Researcher: The target is a type II toxin-antitoxin system mRNA interferase toxin of the RelE/StbE family: MYKLAIKEKLDKKFKKLQKKDKEMLRLIERKVRDILEDPYRFKPLRKPLQNKRRVHIGGSFVLIYEVNEEEKIVTLFDFDHHDNVYKIIPPIF

The starting binder is a nanobody, numbered sequentially along its chain: QVQLVESGGGLVQAEGSLRLSCLVSGDDFNYFPAGWYRQAPGKQREFVARIDTDDSTKYADSVRGRFTISKDNSKKTLYLQMGSLQPEDTAVYYCRLDSLLGYWGQGTQVTVSS

Structure prediction before any mutation:
Amino acid sequence: MYKLAIKEKLDKKFKKLQKKDKEMLRLIERKVRDILEDPYRFKPLRKPLQNKRRVHIGGSFVLIYEVNEEEKIVTLFDFDHHDNVYKIIPPIF
Amino acid sequence: QVQLVESGGGLVQAEGSLRLSCLVSGDDFNYFPAGWYRQAPGKQREFVARIDTDDSTKYADSVRGRFTISKDNSKKTLYLQMGSLQPEDTAVYYCRLDSLLGYWGQGTQVTVSS
């Protein structure tokens, strides 16, 4: 079973969602369970970010995560509107 | 919908033992860490113990060496074995599933008499 880790910036977003949009957080939680059951079921991002994967939440939002298979850790990186997802992922260069 | 139901609380003499159980409904128990918290009258709820999905554990300093957290994934049940109980351990004990939403049980009273 994979362990779940959450980046600090995303954890702050989730805390805000708990207060302001609990139903969105419920949708996110359902997808996180799907990720933990099979972390490879959702598609990777395009190069050069192919070590990260994405899953759609509702119609307009995306959750970004990464899998460390050696340690059996799923790390949740960010959640945002799909128009914003590449703006908030740090450039690799 | 996740529900957590605690049992096993009660009145016990100082230096006694109790075992708390928490039955977790639904499938989420195996995917997220789980833990115990407690709240004494007039105090804030405080952390007691946590067990992760890899069975690693963490304890509050005040209970380390006296309390043991464990789980049975097939029974979807979380346990807290409490030994060497003291009057200061008197509280309502809550189980929690550390999912994103964070689900709580309704609590079970533990009272330790001197």

Where does it sit?

Modeller: Against the target's helical surface from Phe14 to Glu37 and its neighbouring N-terminal residues. All structures and binding outcomes here are computed, and none is measured.

Researcher: If the binder carries Tyr31Lys/Ser99Gly, does binding get stronger?

Modeller: No, it is predicted to weaken greatly. In the parent, the best design so far, CDR1's Tyr31 lies against target Met1, Arg33, Leu36 and Glu37, while CDR3's Ser99 hydrogen-bonds to target Glu29. The mutant gives up both the ring and the hydroxyl, and has no reliable pose.

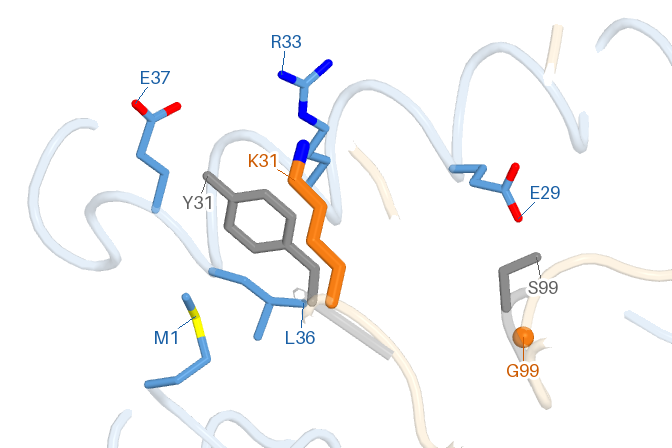
Tyr31Lys/Ser99Gly overlaid on the parent's pose near Arg33, Leu36 and Glu29, with old side chains gray, new ones orange and target residues blue. Each close-up shows one of several predicted models, with close polar atoms joined by dashes; only those that persist from model to model count as bonds in the text.

Researcher: Does Ser99Gly alone make a better binder?

Modeller: No, a far worse one in the prediction, again without a dependable pose. Glycine cannot make the side-chain hydrogen bond to target Glu29 and may loosen the loop. Since this edit suffices, the previous mutant says little about Tyr31Lys.

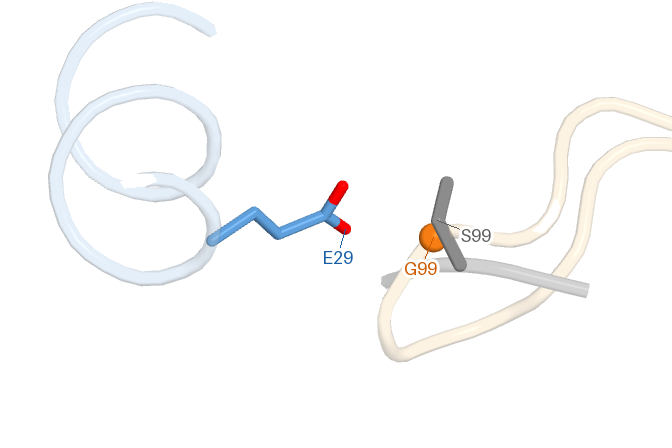
Ser99Gly beside target Glu29.

Researcher: How does Leu100Trp/Leu101Tyr compare with the parent?

Modeller: It probably underperforms it by a wide margin. In CDR3, Leu100 nestles among target Phe14, Leu25, Ile28 and Glu29, and Leu101 against Lys22, Leu25, Arg26 and Glu29. Both backbones hydrogen-bond to Glu29. The mutant's placement is uncertain, perhaps because one or both rings are too bulky.

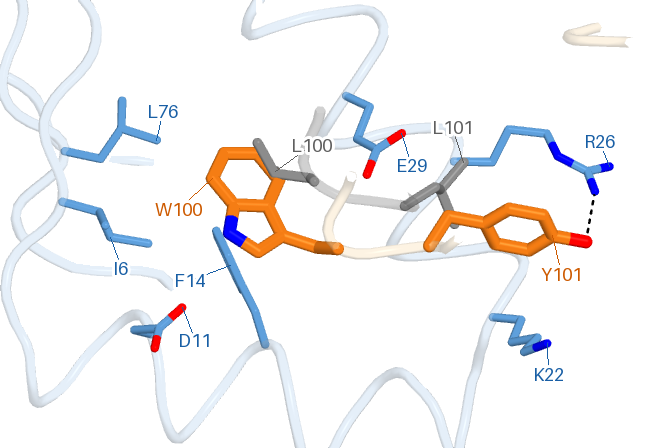
Leu100Trp/Leu101Tyr near target Phe14, Lys22, Arg26 and Glu29.

Researcher: Tell me whether Asp27Phe improves affinity.

Modeller: No, predicted affinity drops. Asp27 in CDR1 only grazes target Arg33, whereas phenylalanine rests against it. However, binder Asp28 loses its salt bridge to that arginine, and binder Phe32 loses contact with target Val32. The ring seems to disturb its neighbours.

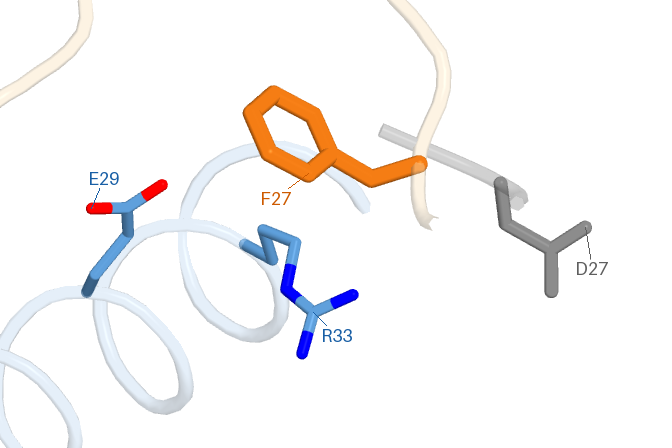
Asp27Phe near target Glu29 and Arg33.

Researcher: Would Ala34Lys/Ser56Glu strengthen binding?

Modeller: Yes, binding is predicted to strengthen, and this mutant becomes the parent. Ser56 in CDR2 hardly reaches target Lys3, but the longer, negatively charged glutamate forms a salt bridge with it. Position 34 in CDR1 makes no lasting target contact either way. The bridge is a plausible cause, though neither edit is isolated.

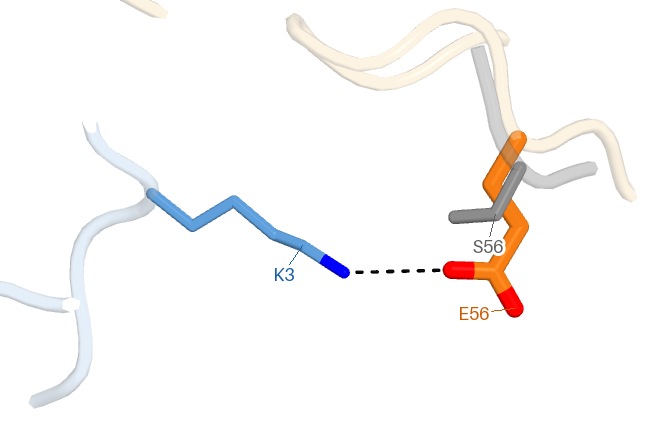
Ser56Glu beside target Lys3.

Researcher: Is the binder better with Leu101Asn?

Modeller: No, it is predicted to be worse. Asparagine keeps the parent's backbone hydrogen bonds to target Gln18 and Glu29, but of leucine's side-chain partners it retains only Leu25. Leucine presumably does better at covering the greasy stems of Lys22 and Arg26.

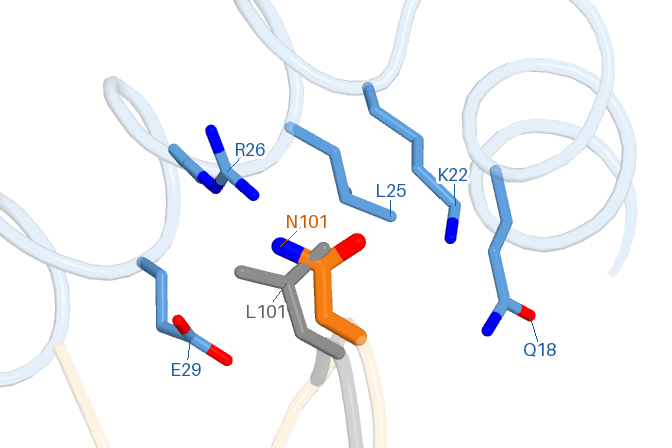
Leu101Asn among target Gln18, Lys22, Leu25, Arg26 and Glu29.

Researcher: Evaluate Asp28Ser against the parent.

Modeller: It probably outperforms the parent, and replaces it. Asp28 in CDR1 forms a salt bridge with target Arg33 but sits close to the equally negative Glu29. Neutral serine hydrogen-bonds to both. Relief from that repulsion seems to outweigh losing the bridge and binder Tyr31's contact with target Glu37.

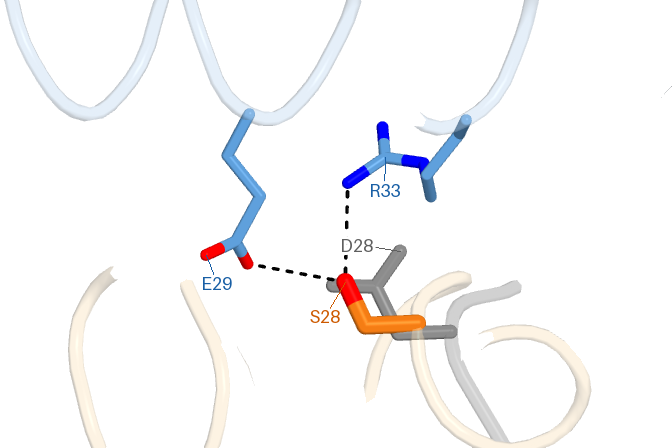
Asp28Ser beside target Glu29 and Arg33.

Researcher: Does affinity improve with Ser28Asp/Pro33Ala?

Modeller: No, computed affinity drops sharply, and no trustworthy pose emerges. Aspartate brings back the charge that sat beside target Glu29. Binder Pro33 has no persistent target contact, but its rigid ring may help shape CDR1, so both edits could contribute.

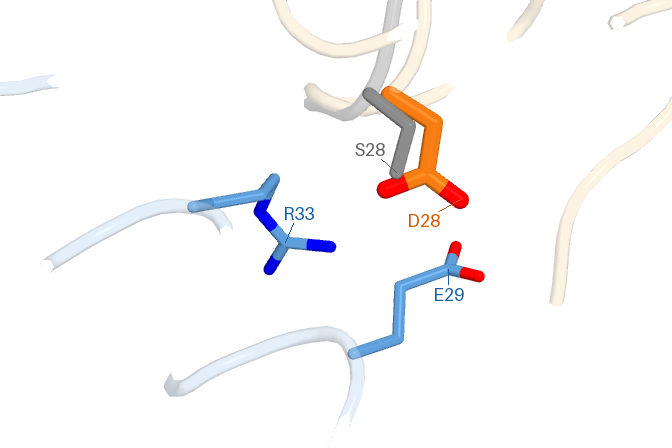
Ser28Asp overlaid on the parent's pose near target Glu29 and Arg33.

Researcher: If the binder carries Glu56Asp, does binding get stronger?

Modeller: No, predicted binding stays about the same, so Glu56 remains. The shorter aspartate trades the salt bridge for a glancing contact with target Lys3. Perhaps negative charge nearby is enough, or perhaps the earlier gain owes something to Ala34Lys.

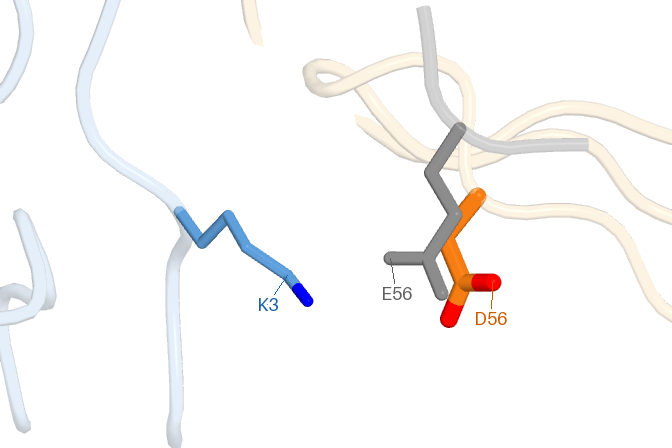
Glu56Asp beside target Lys3.

Researcher: Does Ser28Tyr make a better binder?

Modeller: Yes, the prediction says it does, and it becomes the parent. Serine's hydrogen bonds give way to a broad, uncharged ring lying across target Glu29, Arg30 and Arg33. Binder Asp27 gains salt bridges to both arginines, and Tyr31 regains target Glu37, although Phe32 leaves Glu29. The benefit may come from the whole loop settling differently.

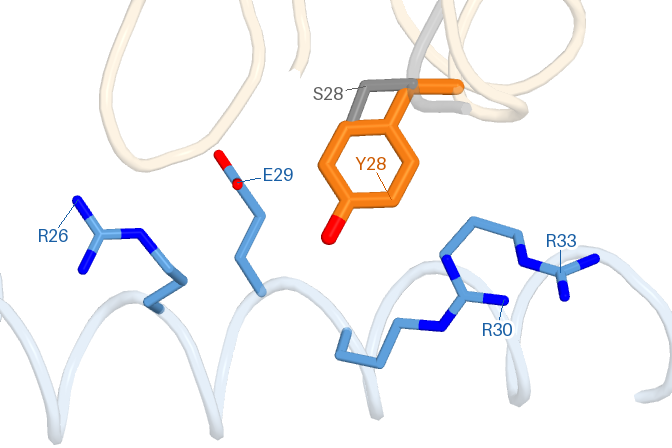
Ser28Tyr near target Arg26, Glu29, Arg30 and Arg33.

Researcher: How does Tyr28Asn/Tyr103Asn compare with the parent?

Modeller: It probably falls far short. Asn28 hydrogen-bonds to target Glu29 and Arg33, but the ring's packing and Asp27's salt bridges disappear. In CDR3, Tyr103 leans on Glu29 and hydrogen-bonds to it, while the shorter asparagine makes no lasting contact. Both loops lose something, so the blame cannot be divided.

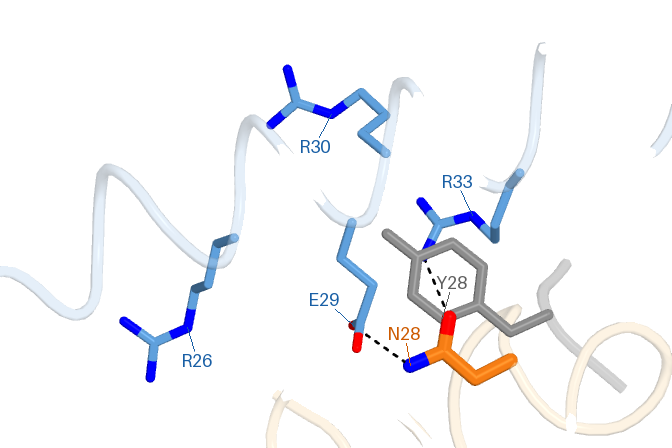
Tyr28Asn near target Arg26, Glu29, Arg30 and Arg33.

Researcher: Tell me whether Tyr31Trp/Thr53Tyr improves affinity.

Modeller: No, predicted affinity falls steeply. Besides its packing, Tyr31 in this parent hydrogen-bonds to target Glu37, and tryptophan lacks its hydroxyl. Thr53 in CDR2 touches target Met1 and hydrogen-bonds to the backbone of Tyr2. Two larger residues near Met1 might crowd it, but the mutant's pose is too uncertain to tell.

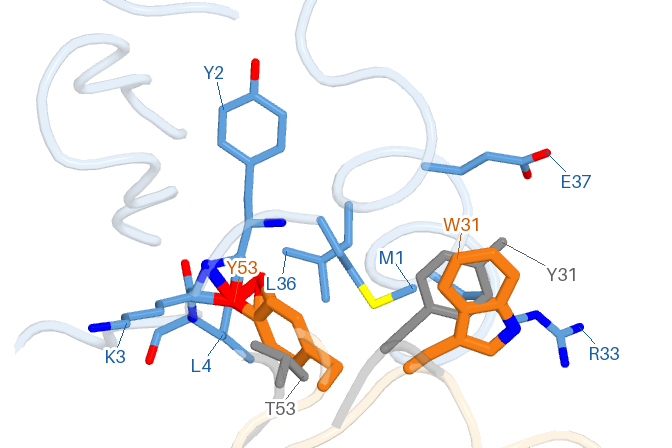
Tyr31Trp/Thr53Tyr near target Met1, Tyr2, Leu36 and Glu37.

Researcher: Would Asp27Trp strengthen binding?

Modeller: No, binding is expected to weaken greatly, with no settled pose. Tryptophan cannot replace Asp27's salt bridges to target Arg30 and Arg33. Phenylalanine also fared worse here before those bridges existed, so bulk may matter as well as charge.

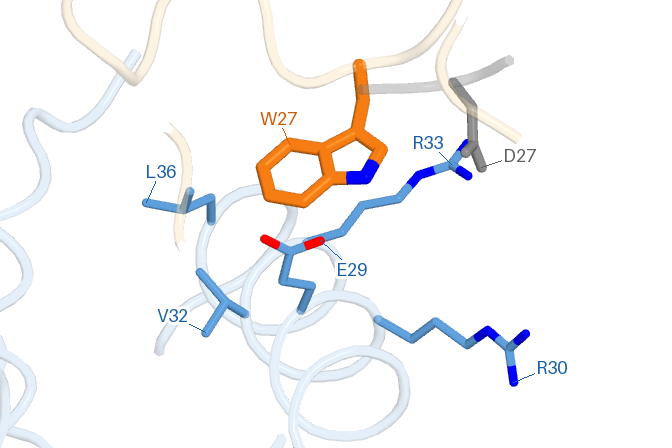
Asp27Trp near target Arg30 and Arg33.

Researcher: Is the binder better with Thr53Trp?

Modeller: No, it is modelled as far worse. Tryptophan keeps the hydrogen bond to target Tyr2's backbone and spreads over Met1, Tyr2 and Lys3. Yet binder Tyr28, Phe32 and Asp54 lose their packing against target Arg30, Arg33 and Lys3, respectively. The large ring may nudge the binder out of position.

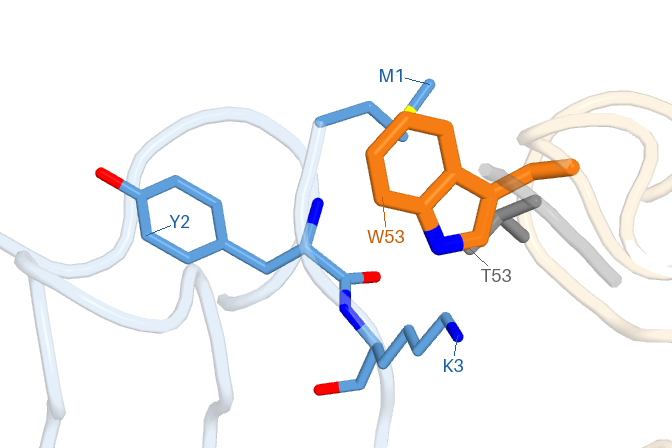
Thr53Trp beside target Met1, Tyr2 and Lys3.

Researcher: Evaluate Tyr28Ser/Phe32Tyr against the parent.

Modeller: It probably underperforms badly. Ser28 merely brushes target Arg33, and Asp27's bridge to Arg30 goes. Phe32 in CDR1 fits among target Leu4, Val32, Arg33 and Leu36, but tyrosine keeps only Leu4. Its hydroxyl may be unwelcome in that largely hydrophobic patch, though serine at 28 is already the less favored choice.

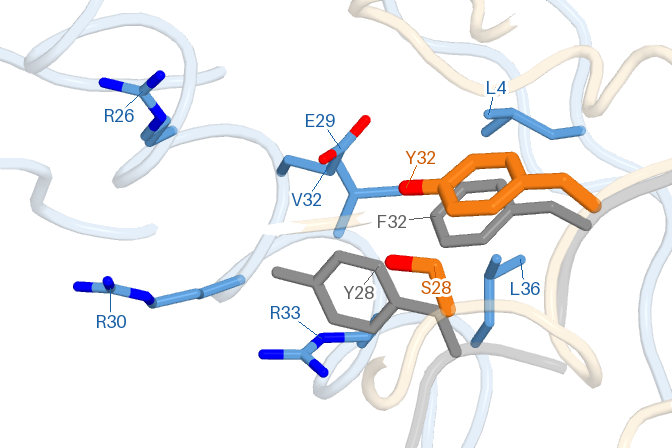
Tyr28Ser/Phe32Tyr near target Leu4, Val32, Arg33 and Leu36.

Researcher: Does affinity improve with Asp52Glu/Leu101Lys?

Modeller: No, computed affinity drops heavily, and the mutant cannot be placed reliably. Asp52 in CDR2 rests against target Lys3, and glutamate lengthens it. Lysine at 101 would put positive charge beside target Lys22 and Arg26, where leucine sat. Repulsion is plausible, but the edits are not separated.

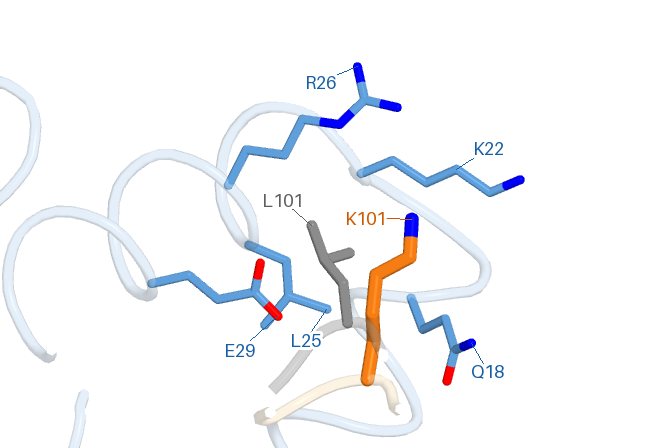
Leu101Lys near target Lys22, Leu25 and Arg26.

Researcher: If the binder carries Tyr103Gly, does binding get stronger?

Modeller: No, it is predicted to become much weaker, without a credible pose. Glycine removes both the ring and the hydroxyl that meet target Glu29, and may make CDR3 floppier. This suggests Tyr103 matters in its own right.

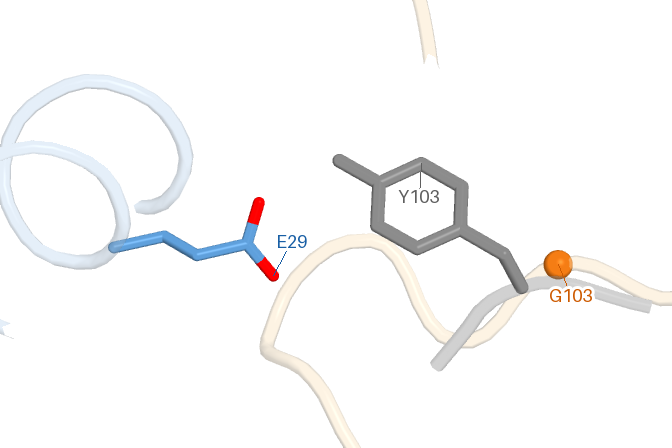
Tyr103Gly overlaid on the parent's pose beside target Glu29.

Researcher: Which design comes out best overall?

Modeller: The one carrying Asp28Tyr/Ala34Lys/Ser56Glu, predicted to bind far better than the start, with a confidently modelled interface: QVQLVESGGGLVQAEGSLRLSCLVSGDYFNYFPKGWYRQAPGKQREFVARIDTDDETKYADSVRGRFTISKDNSKKTLYLQMGSLQPEDTAVYYCRLDSLLGYWGQGTQVTVSS

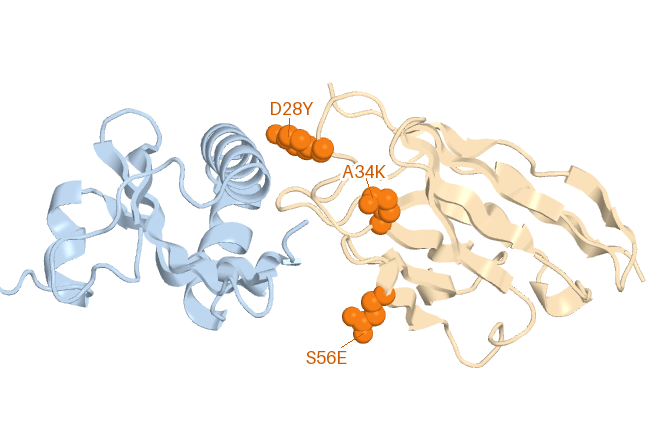
The final complex, with the target pale blue, the binder pale orange and side chains that differ from the start as orange spheres.

Researcher: So what does this target want from a binder?

Modeller: The predictions favor surrounding target Glu29 with uncharged hydrogen-bond donors: binder Ser99, Tyr103 and the backbones of Leu100 and Leu101. Those leucines cover the surface around target Leu25.

In CDR1, they favor aspartate at 27 facing target Arg30 and Arg33, tyrosine at 28 across the helix, and keeping Tyr31 and Phe32 against the patch around target Leu36. In CDR2, they favor compact threonine at 53 and acidic residues around target Lys3, with either glutamate or aspartate at 56.

They disfavor negative charge at 28, large rings at 27 or 53, glycine at 99 or 103, and asparagine at 101. Larger rings at 100 and 101, tyrosine at 32 and lysine at 101 also look risky, though that evidence comes only from paired edits.